The starting design is a 118-residue nanobody, modelled against a bacterial rhodanese domain-containing protein. Nothing here is measured: the structures and the outcomes alike come from a computer prediction.

Target sequence: MEMDPAQALEFLQANPSATLLDVREVEENAYCALKGSLLIPLNSLSEALSYVDEKKAVVVYCHHGIRSLAAVRMLREKGFTKATSLRGGIDLWSTQIDASVPRY

Starting nanobody: EVQLQESGGGLVQAGGSLRLSCAASGSIFEIYLVGWYRQAPGKQREVVAVIFGSDGIHYVDSVKGRFTISRDNAKNTVYLQMNSLKPEDTAVYYCNVIIGPTTPIREWGKGTLVTVSS

Here is the predicted structure of the unmutated complex.
């Protein structure tokens, strides 16, 4: 249900049509975000599933990987069987993949 | 449940200062976002200043350098120091927190009116 940052980078490079889903709050997204991500806060996700293309792979992230893992469990229950969570969230991504992403 | 109480609003002349306080009470575990928002008459509520994570602080551009957000975790209180106030800062100011271990829950205060006269 999870990929570490290196695995996620390789996956996203190989699958440019995959949805990168940010389940953080609006204020966190305004501060920093992974390029190309779609923002749907976790509490709104069940009501906003129509915005997530179930035919595409979905990589879900949050700040540290806790909210995104919960989101993946819910998405898989709803038929998004290829949904995966970014282990360690945008914070670990900043330290391992892209240092230009600010940490908080 | 968390309850928020704002204080410190009032009438002040342009160029003046005010300090807003927001005291949080109730079951306050894992506050990971706290901040100030404002709503002027006929406008949408907008962010003013927020603290999130361990190091994240964000101000809307119109208040940078004039307003300072801070928090006292021991007192469960967040502050907004507002200096060099302008008539355009006139609004109801709301405190907001986000709490919860896995599912974020937003809680809003009742608001405190700030009026800046020219």
């Amino acid at each position: 249900m999870e990929m570490d940052p290196a695995q996620a980078l390789e996956f996203l490079q190989a699958n440019p049509s995959a949805t990168l889903l940010d389940v953080r709050e609006v204020e966190e997204n305004a501060y920093c975000a992974l390029k190309g991500s779609l923002l749907i806060p976790l509490n709104s996700l069940s009501e906003a599933l129509s915005y997530v293309d179930e035919k595409k792979a979905v990589v879900v992230y949050c700040h540290h990987g806790i909210r995104s893992l919960a989101a993946v469990r819910m998405l898989r229950e709803k038929g998004f069987t290829k949904a995966t969570s970014l282990r360690g969230g945008i914070d670990l991504w900043s330290t391992q993949i892209d240092a230009s992403v600010p940490r908080y | 449940e968390v309850q928020l109480q704002e204080s410190g609003g009032g009438l002040v002349q342009a160029g003046g200062s005010l300090r807003l306080s927001c005291a949080a009470s109730g079951s306050i575990f894992e506050i990971y976002l706290v901040g100030w928002y404002r709503q002027a008459p006929g406008k949408q509520r907008e962010v003013v200043a927020v603290i999130f994570g361990s190091d994240g602080i964000h101000y809307v551009d119109s208040v940078k350098g004039r307003f300072t957000i801070s928090r006292d975790n021991a007192k469960n209180t967040v502050y907004l120091q507002m200096n060099s106030l302008k008539p355009e800062d006139t609004a109801v100011y709301y405190c907001n927190v986000i709490i919860g271990p896995t599912t974020p829950i937003r809680e809003w205060g009742k608001g405190t009116l700030v009026t800046v006269s020219s």

Residues are numbered sequentially along each chain, without an antibody numbering scheme. The nanobody sits over an acidic stretch of the target. Its Arg106, in CDR3, forms salt bridges with target Glu25 and Glu27. That same Glu27 takes a hydrogen bond from the binder's framework Tyr37 and lies against binder Leu33 and Val50, while binder Ile98 rests on Glu25.

To one side, the binder's Phe52 meets target Tyr31 and Tyr104. To the other, binder Tyr32 and Pro104 touch target Arg67, and the proline also reaches target Leu42 and Asn43. Each candidate is made from the baseline, the best design so far, and compared with it.

What does L33R do in CDR1?

Result: The candidate ranks far lower and is dropped. Leu33 lies against target Glu27, whereas with arginine no reliable binding pose emerges. A positive charge beside a glutamate looks attractive, but binder Tyr37 and Arg106 already engage this one, and there may be no room for another long side chain.

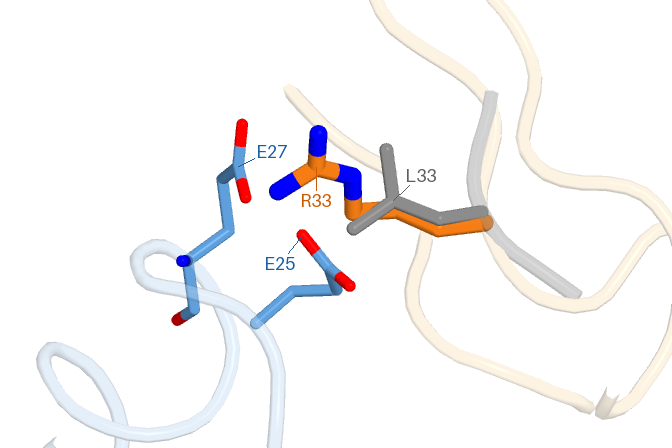
L33R overlaid on the baseline pose near target Glu25 and Glu27, with the old side chain gray, the new one orange and target residues blue. Each close-up shows one of several predicted models, with close polar atoms joined by dashes; the text follows the consensus of the predictions, so the two can differ.

How does F52G, in CDR2, compare?

Result: It is far inferior by the score, so Phe52 stays. The phenyl ring rests against target Tyr31 and Tyr104, and without it the model cannot place the nanobody with confidence. Glycine probably leaves these aromatic surfaces uncovered and loosens the loop.

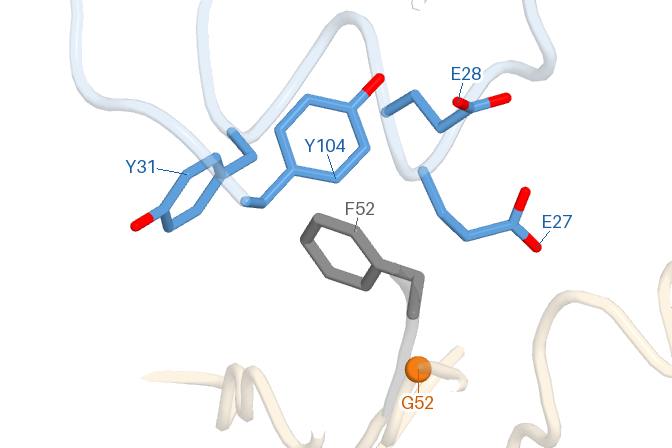
F52G overlaid on the baseline pose, with target Glu27, Glu28, Tyr31 and Tyr104.

What follows from R106N in CDR3?

Result: A much weaker binder is expected, and the baseline stands. Arg106 pairs with target Glu25 and Glu27, but the asparagine version has no dependable pose. Being short and neutral, asparagine presumably can neither span these carboxylates nor offset their charge.

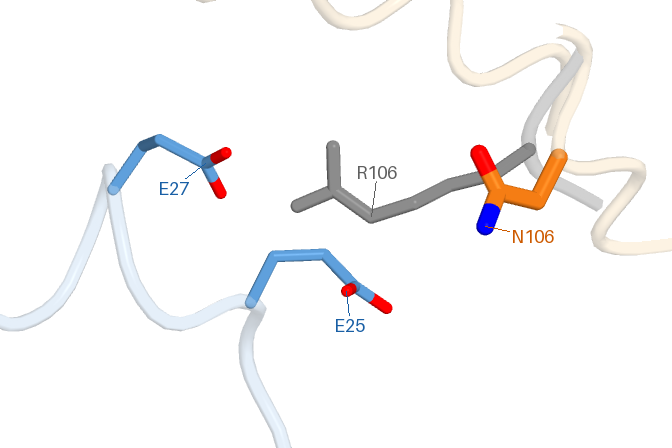
R106N overlaid on the baseline pose beside target Glu25 and Glu27.

How does the nanobody respond to P104Q, also in CDR3?

Result: It ranks about level, and the change is not kept. Gln104 preserves the backbone hydrogen bond to target Asn43 and the packing on Arg67. It gives up target Leu42 but adds a hydrogen bond to Arg67, and binder Thr103 gains a backbone bond to Asn43. The polar gains may simply offset the lost nonpolar contact.

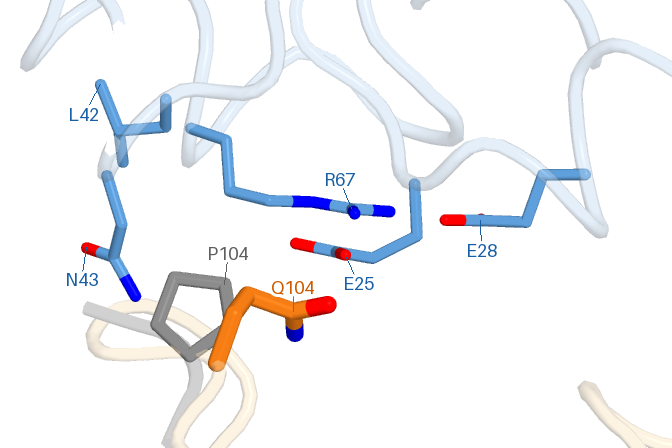
P104Q with target Leu42, Asn43 and Arg67 among the surrounding residues.

What is the effect of D55G + H58Y in CDR2?

Result: The modelled interface improves greatly, and this becomes the baseline. Asp55 only grazes target Tyr104, and Gly55 makes no lasting contact. Tyr58, however, settles against target Ala30 and Tyr31, where histidine had no steady partner. Binder Phe52 also gains target Glu28, and binder Pro104 gains Glu25. The new ring contact is a plausible cause, but removing an acid near an acidic target could help too, and the pair does not separate these effects.

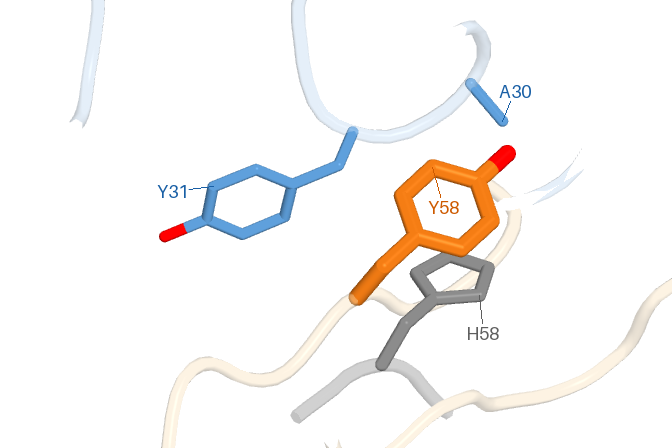
H58Y beside target Ala30 and Tyr31.

Where does F52K + P104F, spanning CDR2 and CDR3, rank?

Result: Far lower, and neither change is kept. In the baseline, Phe52 touches target Glu28, Tyr31 and Tyr104, and binder Pro104 touches Glu25 and Asn43; the candidate yields no trustworthy pose. Losing the ring at 52 would fit the glycine result, although a bulky phenylalanine in CDR3 may also interfere.

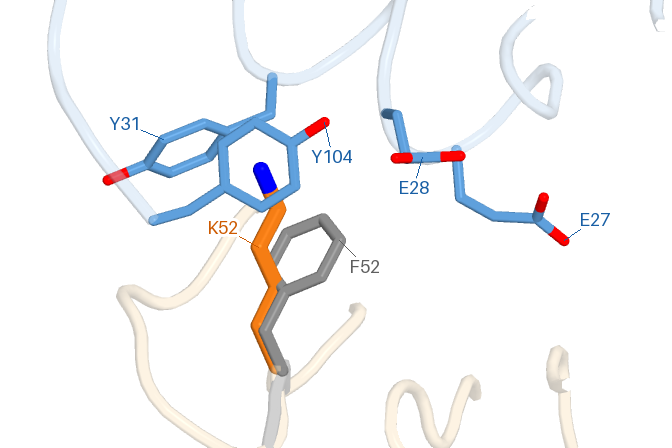
F52K overlaid on the baseline pose, with target Glu27, Glu28, Tyr31 and Tyr104.

What happens with Y32G in CDR1?

Result: The modelled interface deteriorates sharply, so Tyr32 remains. In the current baseline it hydrogen-bonds to target Glu28, His63 and Arg67 and leans on Glu28. Glycine retains none of this, and a new contact between binder Ser54 and target Tyr104 does not compensate. Tyrosine likely suits this polar patch because its ring holds out a hydroxyl that can both donate and accept hydrogen bonds.

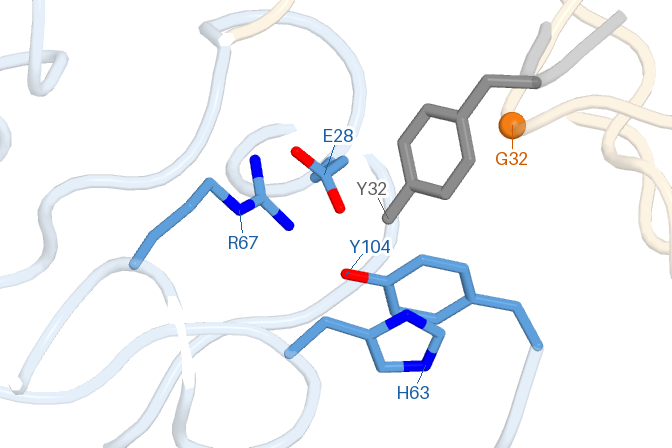
Y32G with target Glu28, His63, Arg67 and Tyr104.

How does L33Q + I98V, in CDR1 and CDR3, fare?

Result: It is inferior by the score and is set aside. Gln33 keeps leucine's contact with target Glu27 and adds a hydrogen bond, and binder Phe52 now touches Glu27 too. But the shorter Val98 loses isoleucine's hold on target Glu25, and binder Tyr32 loses its interactions with Glu28 and His63. Either change could be responsible, and the added bond does not guarantee a net gain.

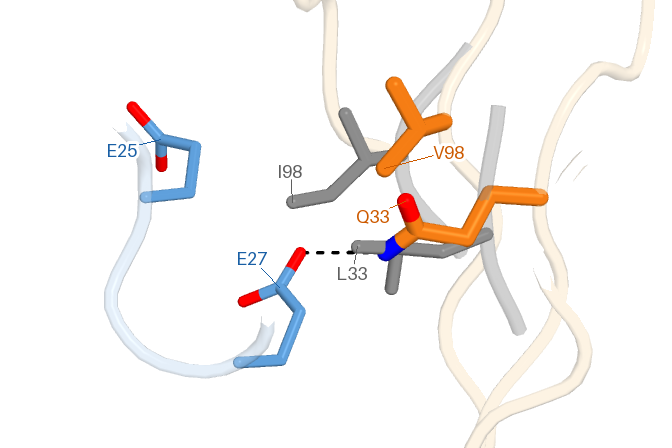
L33Q + I98V beside target Glu25 and Glu27.

What does R106K do in CDR3?

Result: This candidate ranks far lower, and arginine is retained. Lysine keeps the positive charge, yet the pose with salt bridges to target Glu25 and Glu27 gives way to an uncertain placement. Together with the asparagine result, this suggests that arginine's reach and broad, flat guanidinium group matter, beyond charge alone.

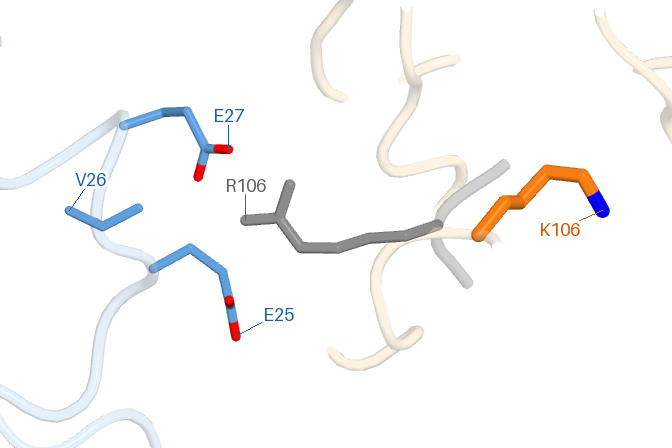
R106K overlaid on the baseline pose, with target Glu25, Val26 and Glu27.

How does I98L, in CDR3, compare with the baseline?

Result: It is expected to be a stronger binder and is carried forward. Leucine rests on target Glu25 just as isoleucine does, while binder Pro101 and Thr102 newly settle against target Arg67. Moving the side-chain branch farther from the backbone may let the loop fit more closely.

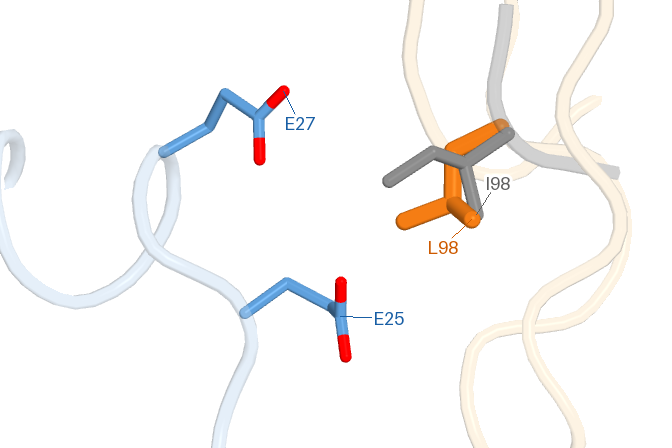
I98L near target Glu25 and Glu27.

What comes of G56P in CDR2?

Result: The candidate is superior by the score and becomes the baseline. Gly56 merely brushes target Tyr31, whereas proline lies against both Tyr31 and Tyr104. Its nonpolar ring plausibly fills space beside the aromatic faces, and it may also steady the loop.

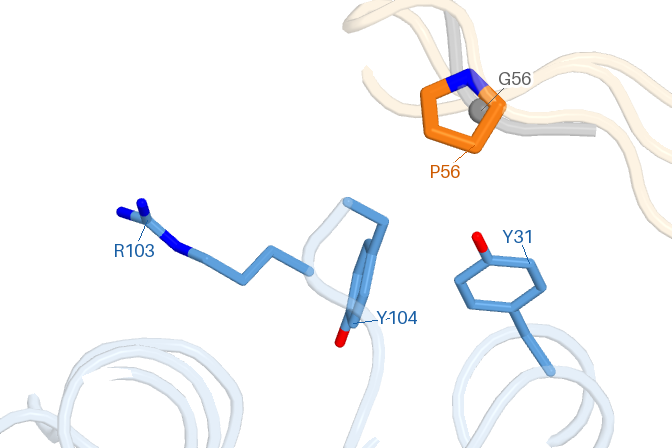
G56P with target Tyr31, Arg103 and Tyr104.

And P56V, at the same position?

Result: The ranking is essentially unchanged, so proline stays. Valine contacts the same target residues, Tyr31 and Tyr104. This suggests that a compact nonpolar side chain is what counts here, more than proline's particular rigidity.

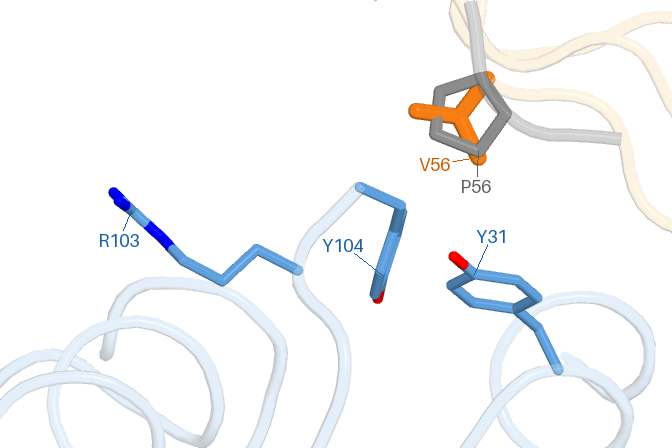
P56V with target Tyr31, Arg103 and Tyr104.

What is the outcome of F52V + L98M, in CDR2 and CDR3?

Result: Predicted binding is much weaker, and the pair is discarded. Phe52 covers target Glu28, Tyr31 and Tyr104, and Leu98 touches Glu25, but with valine and methionine the model finds no convincing arrangement. Valine may be too small to replace the ring, consistent with the other changes at 52, though methionine's share is unknown.

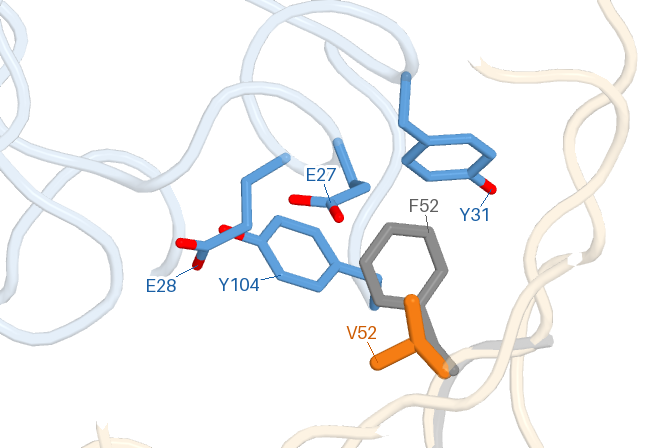
F52V overlaid on the baseline pose, with target Glu27, Glu28, Tyr31 and Tyr104.

How does L33Y + P56G, in CDR1 and CDR2, turn out?

Result: It ranks far lower, leaving the baseline in place. Tyr33 keeps the contact with target Glu27 and adds a hydrogen bond, while binder Ser54 picks up target Tyr104. Gly56 loses proline's packing on Tyr31 and Tyr104, only skimming the former. That undoes an earlier gain, and the size of the drop suggests that Tyr33 costs something as well, although its contacts do not show why.

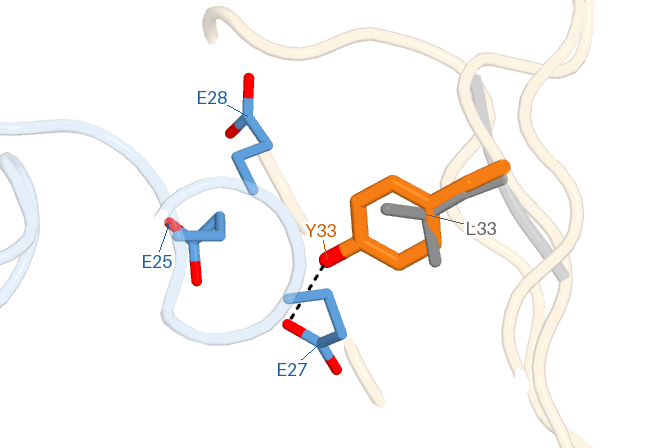
L33Y near target Glu25, Glu27 and Glu28.

What does Y58A do in CDR2?

Result: The modelled interface deteriorates markedly, and Tyr58 is kept. Alanine still touches target Tyr31 but no longer reaches Ala30, and a methyl group offers far less surface than a ring. This single change supports a real contribution from Tyr58 in the earlier pair, while leaving the role of Gly55 open.

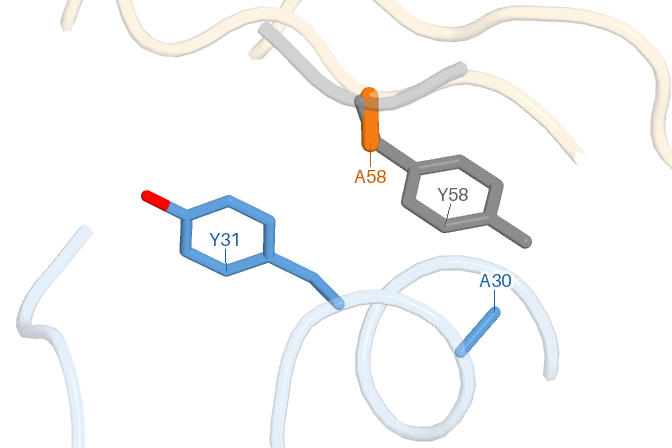
Y58A beside target Ala30 and Tyr31.

What is the effect of N96D, at the base of CDR3?

Result: It is about equal by the score and is not adopted. Asn96 has only a glancing contact with target Glu27, and aspartate has no steady one. Binder Val47 gains target Val26, and binder Pro101 forms a backbone hydrogen bond to Arg67. Meanwhile binder Thr102 loses Arg67, and binder Pro104 loses Glu25 and Asn43. These shifts appear to cancel out.

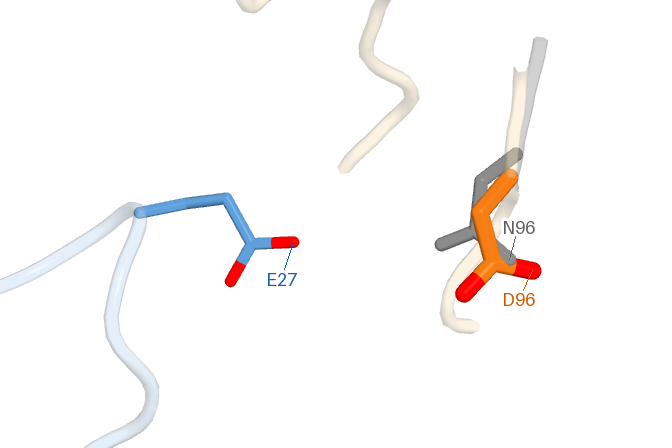
N96D near target Glu27.

The best design overall carries D55G + H58Y + I98L + G56P. It ranks far higher than the starting nanobody, and its interface is predicted with confidence.

Final nanobody: EVQLQESGGGLVQAGGSLRLSCAASGSIFEIYLVGWYRQAPGKQREVVAVIFGSGPIYYVDSVKGRFTISRDNAKNTVYLQMNSLKPEDTAVYYCNVLIGPTTPIREWGKGTLVTVSS

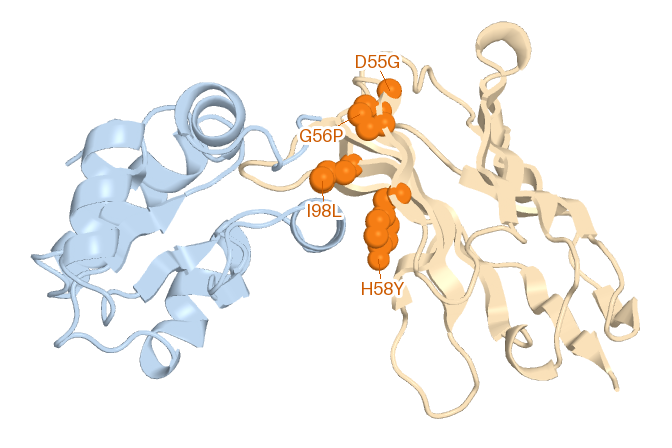
The final complex, with the target pale blue, the binder pale orange and the side chains that differ from the start as orange spheres.

At the target's acidic center, Glu25 and Glu27, the predictions favor arginine at binder position 106, flanked by leucines at 33 and 98, with Tyr37 and Val50 as untested supporting contacts. For the polar patch of target Glu28, His63 and Arg67, they favor keeping binder Tyr32. Along target Ala30, Tyr31 and Tyr104, they favor nonpolar coverage from CDR2: phenylalanine at 52, tyrosine at 58, and proline or valine at 56. Binder positions 96 and 104 look more tolerant, accepting aspartate and glutamine respectively in the designs where they are tried.

The predictions argue against shrinking the binder's rings at 32, 52 or 58, and against replacing Arg106, even with lysine. They also give no support to arginine, glutamine or tyrosine at binder position 33, though the latter two appear only in pairs. What they favor on this target is an intact polar core with closely fitting nonpolar side chains around it.